Interviewer: The target is a YchJ-like middle NTF2-like domain-containing protein from Corynebacterium: MSNQVTACPCMTSLPFHECCQPLINFSKIAPTATALMRSRFTAFAIGNPQYLAATWHPLTRPTDLELDPALVWTRLIVHDSTQGGLLDTEGTVDFTACYEFEGSRGKHHERSHFTRVEGLWTYVNGIVT

The starting antibody Fv is: VH: QVQLVQSGAEVKKPGSSVKVSCKASGYTFTLYDIHWVRQAPGQGLEWMGEIEPGNDDTDYNQRFKGRVTITADESTSTAYMELSSLRSEDTAVYYCAREDPTISFYLEIWGQGTLVTVSS VL: DIVMTQTPLSLSVTPGQPASISCRSSQSLVGRDGKQALHWYLQKPGQSPQLLIYEASKRFSGVPDRFSGSGSGTDFTLKISRVEAEDVGVYYCMQDKVKPVTFGQGTKLEIK

Modelled complex:
Amino acid sequence: MSNQVTACPCMTSLPFHECCQPLINFSKIAPTATALMRSRFTAFAIGNPQYLAATWHPLTRPTDLELDPALVWTRLIVHDSTQGGLLDTEGTVDFTACYEFEGSRGKHHERSHFTRVEGLWTYVNGIVT
Amino acid sequence: QVQLVQSGAEVKKPGSSVKVSCKASGYTFTLYDIHWVRQAPGQGLEWMGEIEPGNDDTDYNQRFKGRVTITADESTSTAYMELSSLRSEDTAVYYCAREDPTISFYLEIWGQGTLVTVSS
Amino acid sequence: DIVMTQTPLSLSVTPGQPASISCRSSQSLVGRDGKQALHWYLQKPGQSPQLLIYEASKRFSGVPDRFSGSGSGTDFTLKISRVEAEDVGVYYCMQDKVKPVTFGQGTKLEIK
Repeated sequence: MSNQVTACPCMTSLPFHECCQPLINFSKIAPTATALMRSRFTAFAIGNPQYLAATWHPLTRPTDLELDPALVWTRLIVHDSTQGGLLDTEGTVDFTACYEFEGSRGKHHERSHFTRVEGLWTYVNGIVT
Repeated sequence: QVQLVQSGAEVKKPGSSVKVSCKASGYTFTLYDIHWVRQAPGQGLEWMGEIEPGNDDTDYNQRFKGRVTITADESTSTAYMELSSLRSEDTAVYYCAREDPTISFYLEIWGQGTLVTVSS
Repeated sequence: DIVMTQTPLSLSVTPGQPASISCRSSQSLVGRDGKQALHWYLQKPGQSPQLLIYEASKRFSGVPDRFSGSGSGTDFTLKISRVEAEDVGVYYCMQDKVKPVTFGQGTKLEIK
């Protein structure tokens, strides 16, 4: 399910244009680590590698980011977070991203680490389980 | 306590429909999927379909396509399974079950089951 | 559909003795993430099914450590190191890699 019809792919129940689209088109910045993580999931779901690269921490950003078109991201469940608020400089988000790949379903569970770089939240790395 | 409580047993005629309810409590209804599984007397388990209550996305076992409809009512935290055009071989215990998205795509919490008997 | 085949279909065990149940799938149950999409359930007499083992080898919360699971790909085993009277019921394996979700035909465990 990579298509955002009316609801945002990130599962906030908001319309895409009121949720992740302003972040992904760079007209707004993510105010929290959780907001950044949700916007990055949406970018994976709609196939926007430019946003993913721009929101990746410079020290951990891959040199050639290519999205697998056979990997269809269908659902996001945010379990928990630590810090990552408006006044924080670091945060974590614990989530499960569901996907389909060539007719098979799967889950990606990760506790991701985020830090601010020049005031902007960025994805650093995570522990996948 | 997480619970799934199902509606009571039903006796139906061939050709009619049945709608079984599954009321969830003790958790946020829209964050978990509800599956329906049936078990004919003395037989094994057969998956019928599922719903994601937050967005009402459904998926059905093709063996039941056209006869099964799964719905959810967020305001009452209740899922429903309706099976139409009943036949005697649809006599079974019908279970609802919750999928926990934090661990795997398995069914961790089950309702108590609803016996549906289809007879002339 | 992925066909799940259990053996044996029934077994009788003296209390305190081990039991072993096999489950084979018609296709590999290894997901893209390397995890086994194979789970084990017990349905005690008159009750709903209850989860025992998930992802082939992981024990669900509250399940006694005498239950263990192993295997990968298409060949899986549930073992009970010492059978107790409360273990009576029907054991099912289940796959959730590919829809429709499918179950094995069940293995009835009885006490001698």

Designer: Every structure here, and every gain, loss or retention of binding, is computed rather than measured.

Interviewer: Numbering each chain sequentially, how would you characterise the outcome of light K99L?

Designer: The starting design has no reliable pose, so the contacts of K99, in CDR-L3, are unknown. Predicted binding improves greatly, and this mutant becomes the working design. Leucine rests against target R105, probably offering a nonpolar surface where lysine would bring a repelling charge.

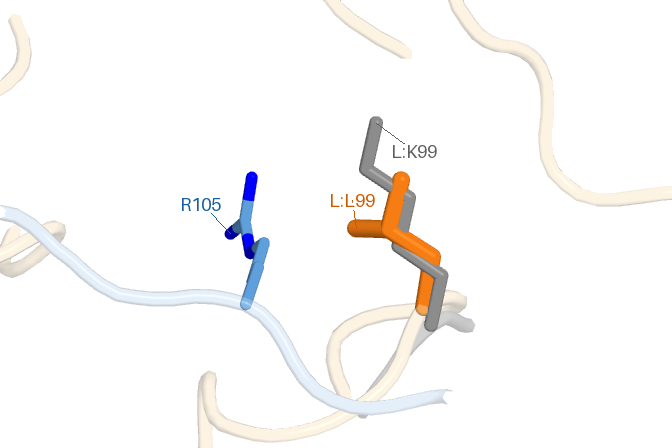
Light K99L beside target R105, with the old side chain gray, the new one orange and the target blue. These views use one predicted model apiece and draw its polar contacts as dashes; the text follows the consensus of the predictions, so the two can differ.

Interviewer: Summarise the consequence of heavy N55Y+S104V.

Designer: N55, in CDR-H2, grazes target M11, while the backbone of S104, in CDR-H3, hydrogen-bonds to target K107. Modelled binding is sharply reduced. Tyrosine lies against M11 and bonds to its backbone, but valine makes no lasting contact. A backbone bond to target T96 also shifts from heavy T102 to heavy P101, which now meets target I77. A disturbed CDR-H3 may be responsible, though neither substitution is tested alone.

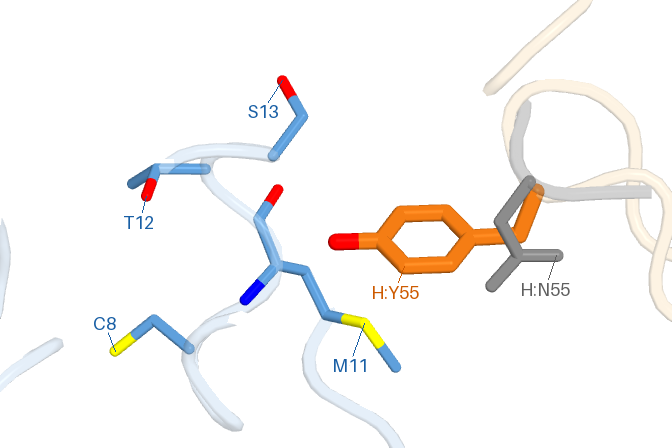
Heavy N55Y with target C8, M11, T12 and S13.

Interviewer: What does heavy F105W do to the interaction?

Designer: F105, in CDR-H3, lies along target strand residues R105, G106 and K107. The substitution is predicted to loosen the interaction, so phenylalanine stays. Tryptophan still touches R105 and K107 and reaches target C98, but loses G106. Its larger ring probably fits the strand less neatly.

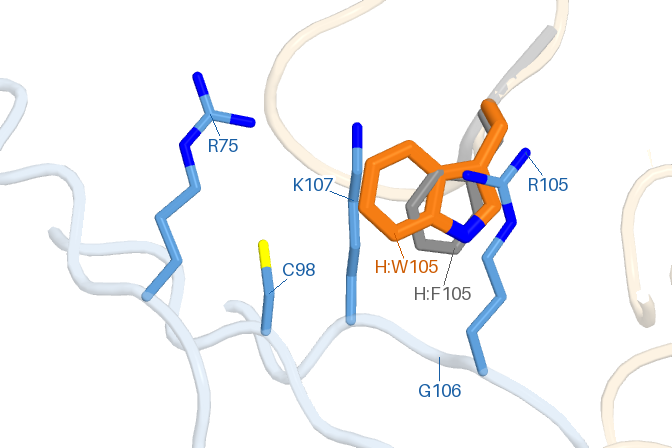
Heavy F105W with target R75, C98, R105, G106 and K107.

Interviewer: Does light K35Y bind less well than the working design?

Designer: K35, in CDR-L1, hydrogen-bonds to the backbone of target T129. Yes, the mutant is expected to bind far less well. Tyrosine finds no stable partner. Elsewhere, light R32 leaves target Y99 and heavy T102 leaves target H109, while light D33 bonds to Y99 and heavy P101 meets target I77. T129 ends the target sequence shown, so a flexible, positive side chain may suit that terminus.

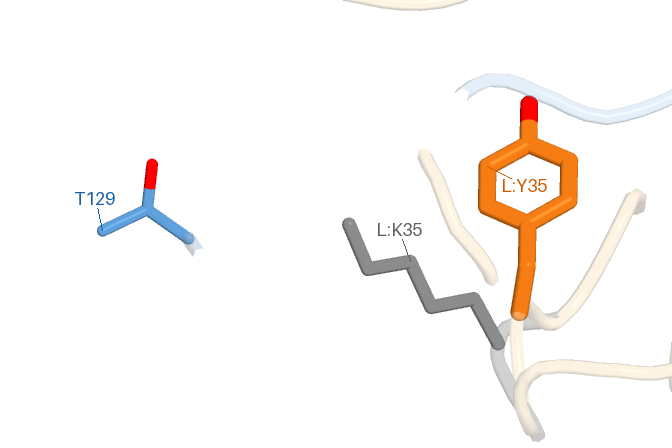
Light K35Y with target T129.

Interviewer: After heavy E99R, how well does the antibody bind?

Designer: E99, in CDR-H3, forms a salt bridge with target K107. The prediction is far less well than before, and the mutant cannot be placed reliably on the target. Reversing the charge likely turns an important attraction into repulsion.

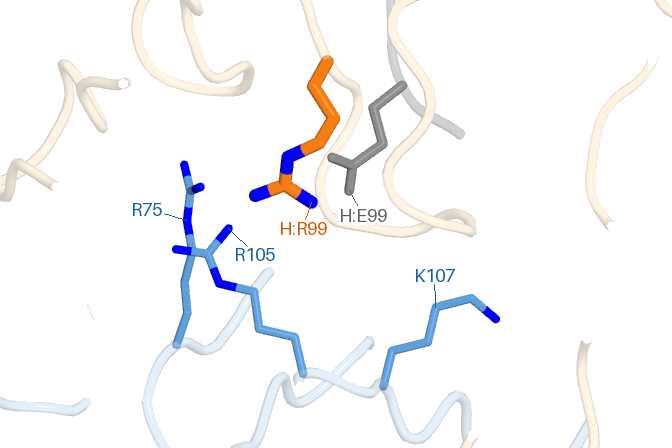
Heavy E99R with target R75, R105 and K107.

Interviewer: Does heavy L31D compromise recognition?

Designer: L31, in CDR-H1, only brushes target R75 and I77. No, predicted recognition is essentially unaffected, and the working design keeps leucine. Aspartate touches the same pair just as lightly, with no salt bridge to R75, while heavy P101 gains a backbone bond to target T96. The position seems too peripheral for this change to matter.

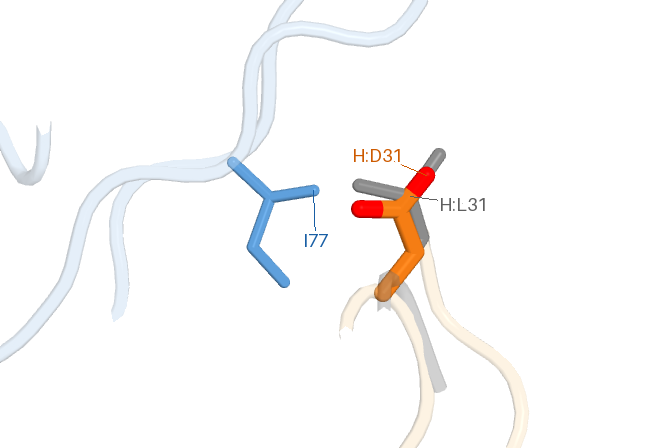
Heavy L31D with target I77.

Interviewer: How would you characterise the outcome of light L99Q?

Designer: L99 rests against target R105. Computed binding is impaired, so leucine stays. Glutamine also lies against R105, so the contacts alone don't explain the difference. Plausibly, a neutral residue avoids lysine's repulsion, but a hydrophobic one better suits the arginine's hydrocarbon stem.

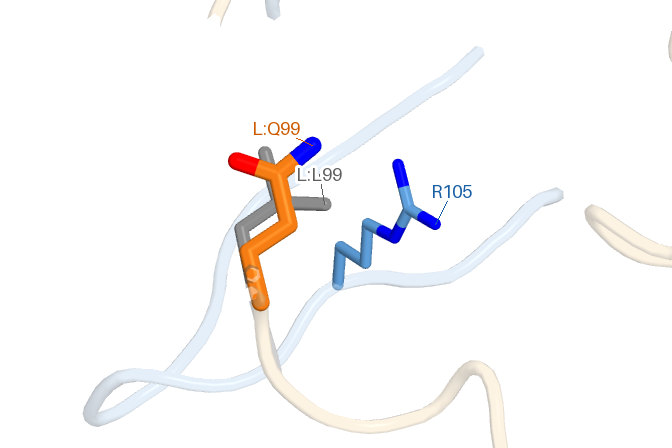
Light L99Q with target R105.

Interviewer: Sum up the consequence of heavy F105Y.

Designer: The phenylalanine covers target R105, G106 and K107. Predicted binding is about unaltered, and F105 is retained. Tyrosine covers the same stretch and adds a hydrogen bond to the G106 backbone, with no evident benefit. The shared six-membered ring is probably what counts.

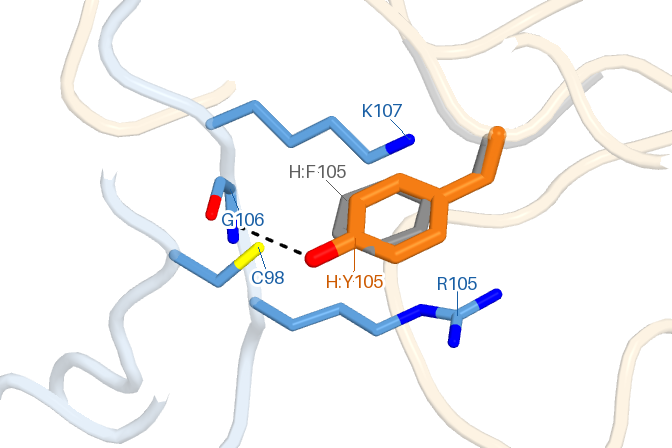
Heavy F105Y with target C98, R105, G106 and K107.

Interviewer: What does heavy D100W do to the interaction?

Designer: D100, in CDR-H3, hydrogen-bonds through its backbone to target K107. The modelled interaction loosens drastically, and no dependable pose remains. Although that bond uses the main chain, the side chain can still matter: tryptophan may distort the loop, and it removes a negative charge near K107.

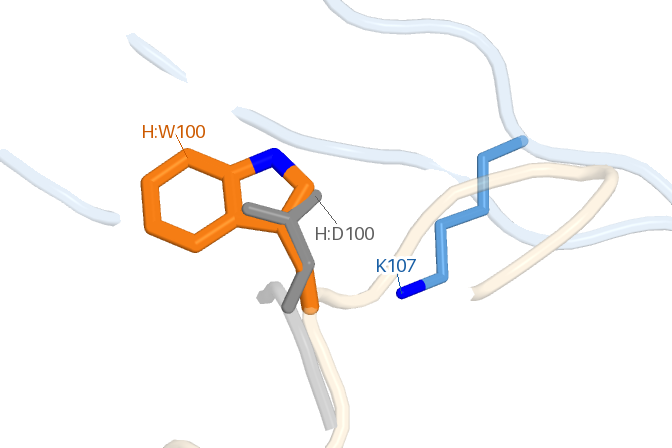
Heavy D100W laid onto the earlier design's pose, with target K107.

Interviewer: Does heavy F105M bind less well than the working design?

Designer: Again, the ring being replaced spans target R105 to K107. Yes, the prediction is weaker binding. Methionine holds no persistent contact. Heavy D100 loses its bond to K107, and heavy T102 loses target T96 and H109, although heavy P101 gains target I77. This suggests the flat ring helps seat the whole loop in a way a flexible chain cannot.

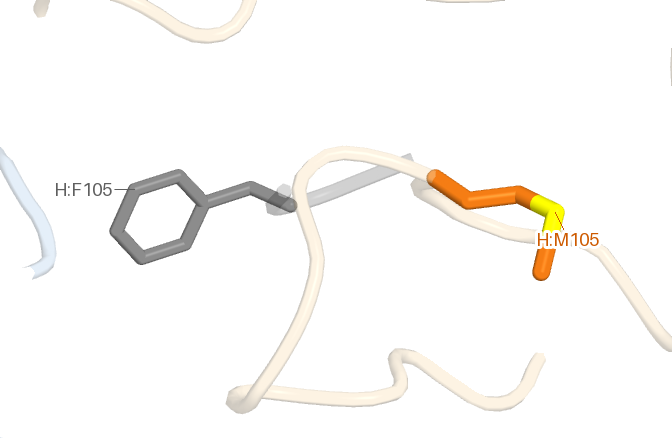
Heavy F105M, with the old binder laid onto the new pose and no target residue near enough to draw.

Interviewer: After heavy E52Y + light A37R, how well does the antibody bind?

Designer: E52, in CDR-H2, lies against target R75 and forms a salt bridge with it, while A37, in CDR-L1, has no consistent contact. It is predicted to bind better than before, and both substitutions join the working design. Tyrosine gives up the salt bridge but covers R75 and target I77, and arginine hydrogen-bonds to the backbone of target R105. Broader packing, longer reach or both could explain the gain.

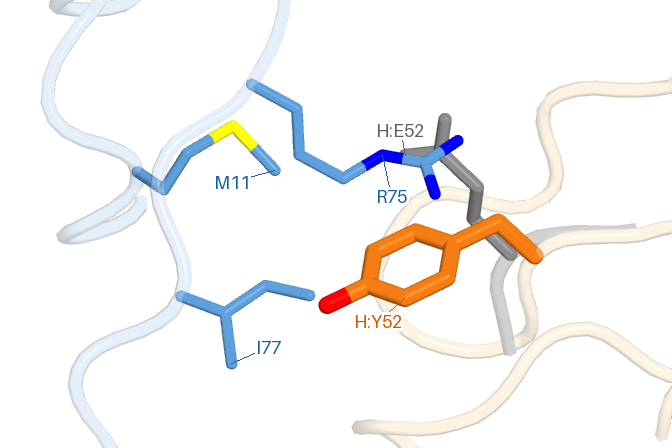
Heavy E52Y with target M11, R75 and I77.

Interviewer: Does heavy Y52Q compromise recognition?

Designer: Y52 sits against target R75 and I77. Yes, modelled recognition suffers, so tyrosine stays. Glutamine touches R75 and hydrogen-bonds to it, but misses I77. Heavy T102 also loses its bond to target T96, and heavy I103 parts from target H109. An aromatic face seems more useful here than a polar bond, though this doesn't reveal what light R37 contributes.

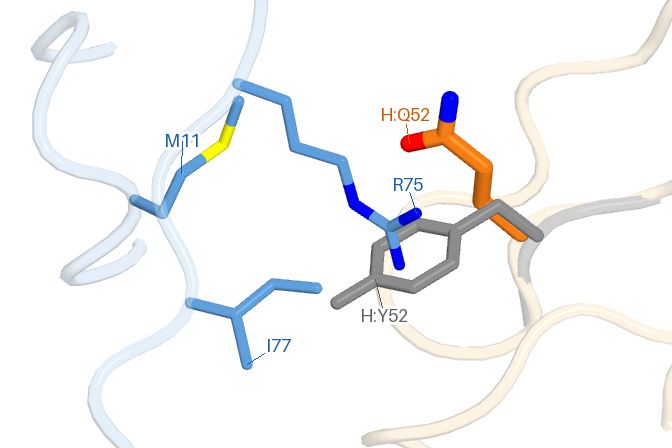
Heavy Y52Q with target M11, R75 and I77.

Interviewer: Characterise the outcome of light V101I.

Designer: V101, in CDR-L3, makes only glancing contact with target R105. Expected binding is essentially unchanged, and valine is kept. Isoleucine skims R105 in the same way, so its extra carbon probably adds little useful surface.

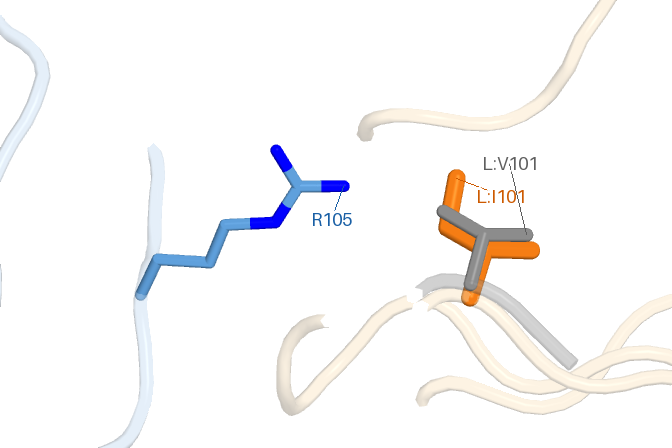
Light V101I with target R105.

Interviewer: And the consequence of heavy P101N?

Designer: P101, in CDR-H3, lightly touches target I77, H79, T96 and K107. Predicted binding is enhanced, and the substitution enters the working design. The asparagine's backbone hydrogen-bonds to T96. Proline makes such a bond in some mutants that don't improve, so that contact is an incomplete explanation. Releasing proline's constraint may let the loop settle more comfortably.

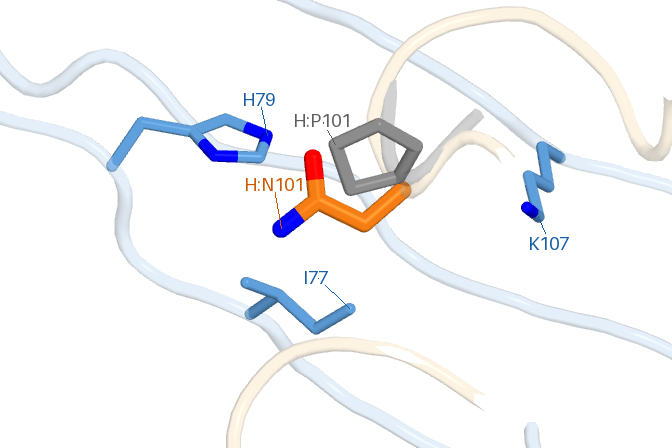
Heavy P101N with target I77, H79 and K107.

Interviewer: Which design ranks best overall?

Designer: The one carrying heavy E52Y+P101N and light A37R+K99L. It has a confidently modelled interface and is predicted to bind far better than the start. Its sequence is: VH: QVQLVQSGAEVKKPGSSVKVSCKASGYTFTLYDIHWVRQAPGQGLEWMGEIYPGNDDTDYNQRFKGRVTITADESTSTAYMELSSLRSEDTAVYYCAREDNTISFYLEIWGQGTLVTVSS VL: DIVMTQTPLSLSVTPGQPASISCRSSQSLVGRDGKQRLHWYLQKPGQSPQLLIYEASKRFSGVPDRFSGSGSGTDFTLKISRVEAEDVGVYYCMQDKVLPVTFGQGTKLEIK

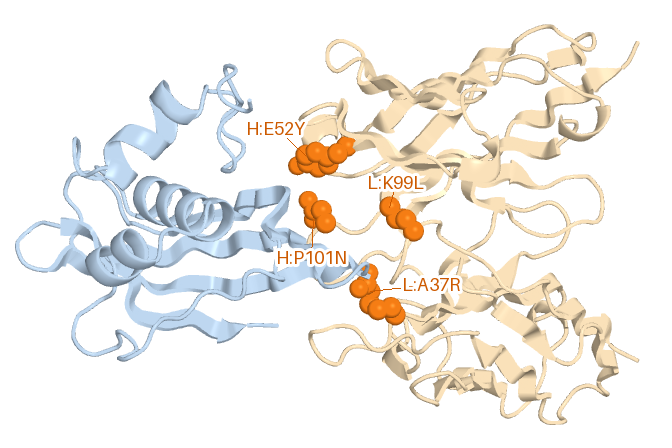
The final complex, with the target pale blue, the antibody pale orange and side chains that differ from the start as orange spheres.

Interviewer: What does this target want from a binder?

Designer: The predictions favor acidic partners for its basic residues: heavy D33 for target R75, heavy E50 for target R105 and heavy E99 for target K107, though only the last is probed by substitution. They also favor a CDR-H3 that bonds through its backbone, from heavy D100 and S104 to target K107, and from heavy N101 and T102 to target T96. Heavy T102 and I103 lean on target H109.

For packing, they prefer phenylalanine or tyrosine at heavy 105, leucine at light 99 and tyrosine at heavy 52, which contacts target M11 and R75 in the final model. Long, basic side chains serve in CDR-L1. Light R32 lies on target L71, Y99 and F101, light K35 bonds to the backbone of target T129, and light R37 reaches the backbone of target R105 despite the nearby like charge. Light D96, K97 and V98 add contacts around target S104 and R105.

Heavy 31 and light 101 tolerate the substitutions tried. The predictions argue against positive charge at position 99 of either chain, tryptophan at heavy 100, tryptophan or methionine at heavy 105, tyrosine at light 35, glutamine at heavy 52 or light 99, and the heavy N55Y+S104V pair.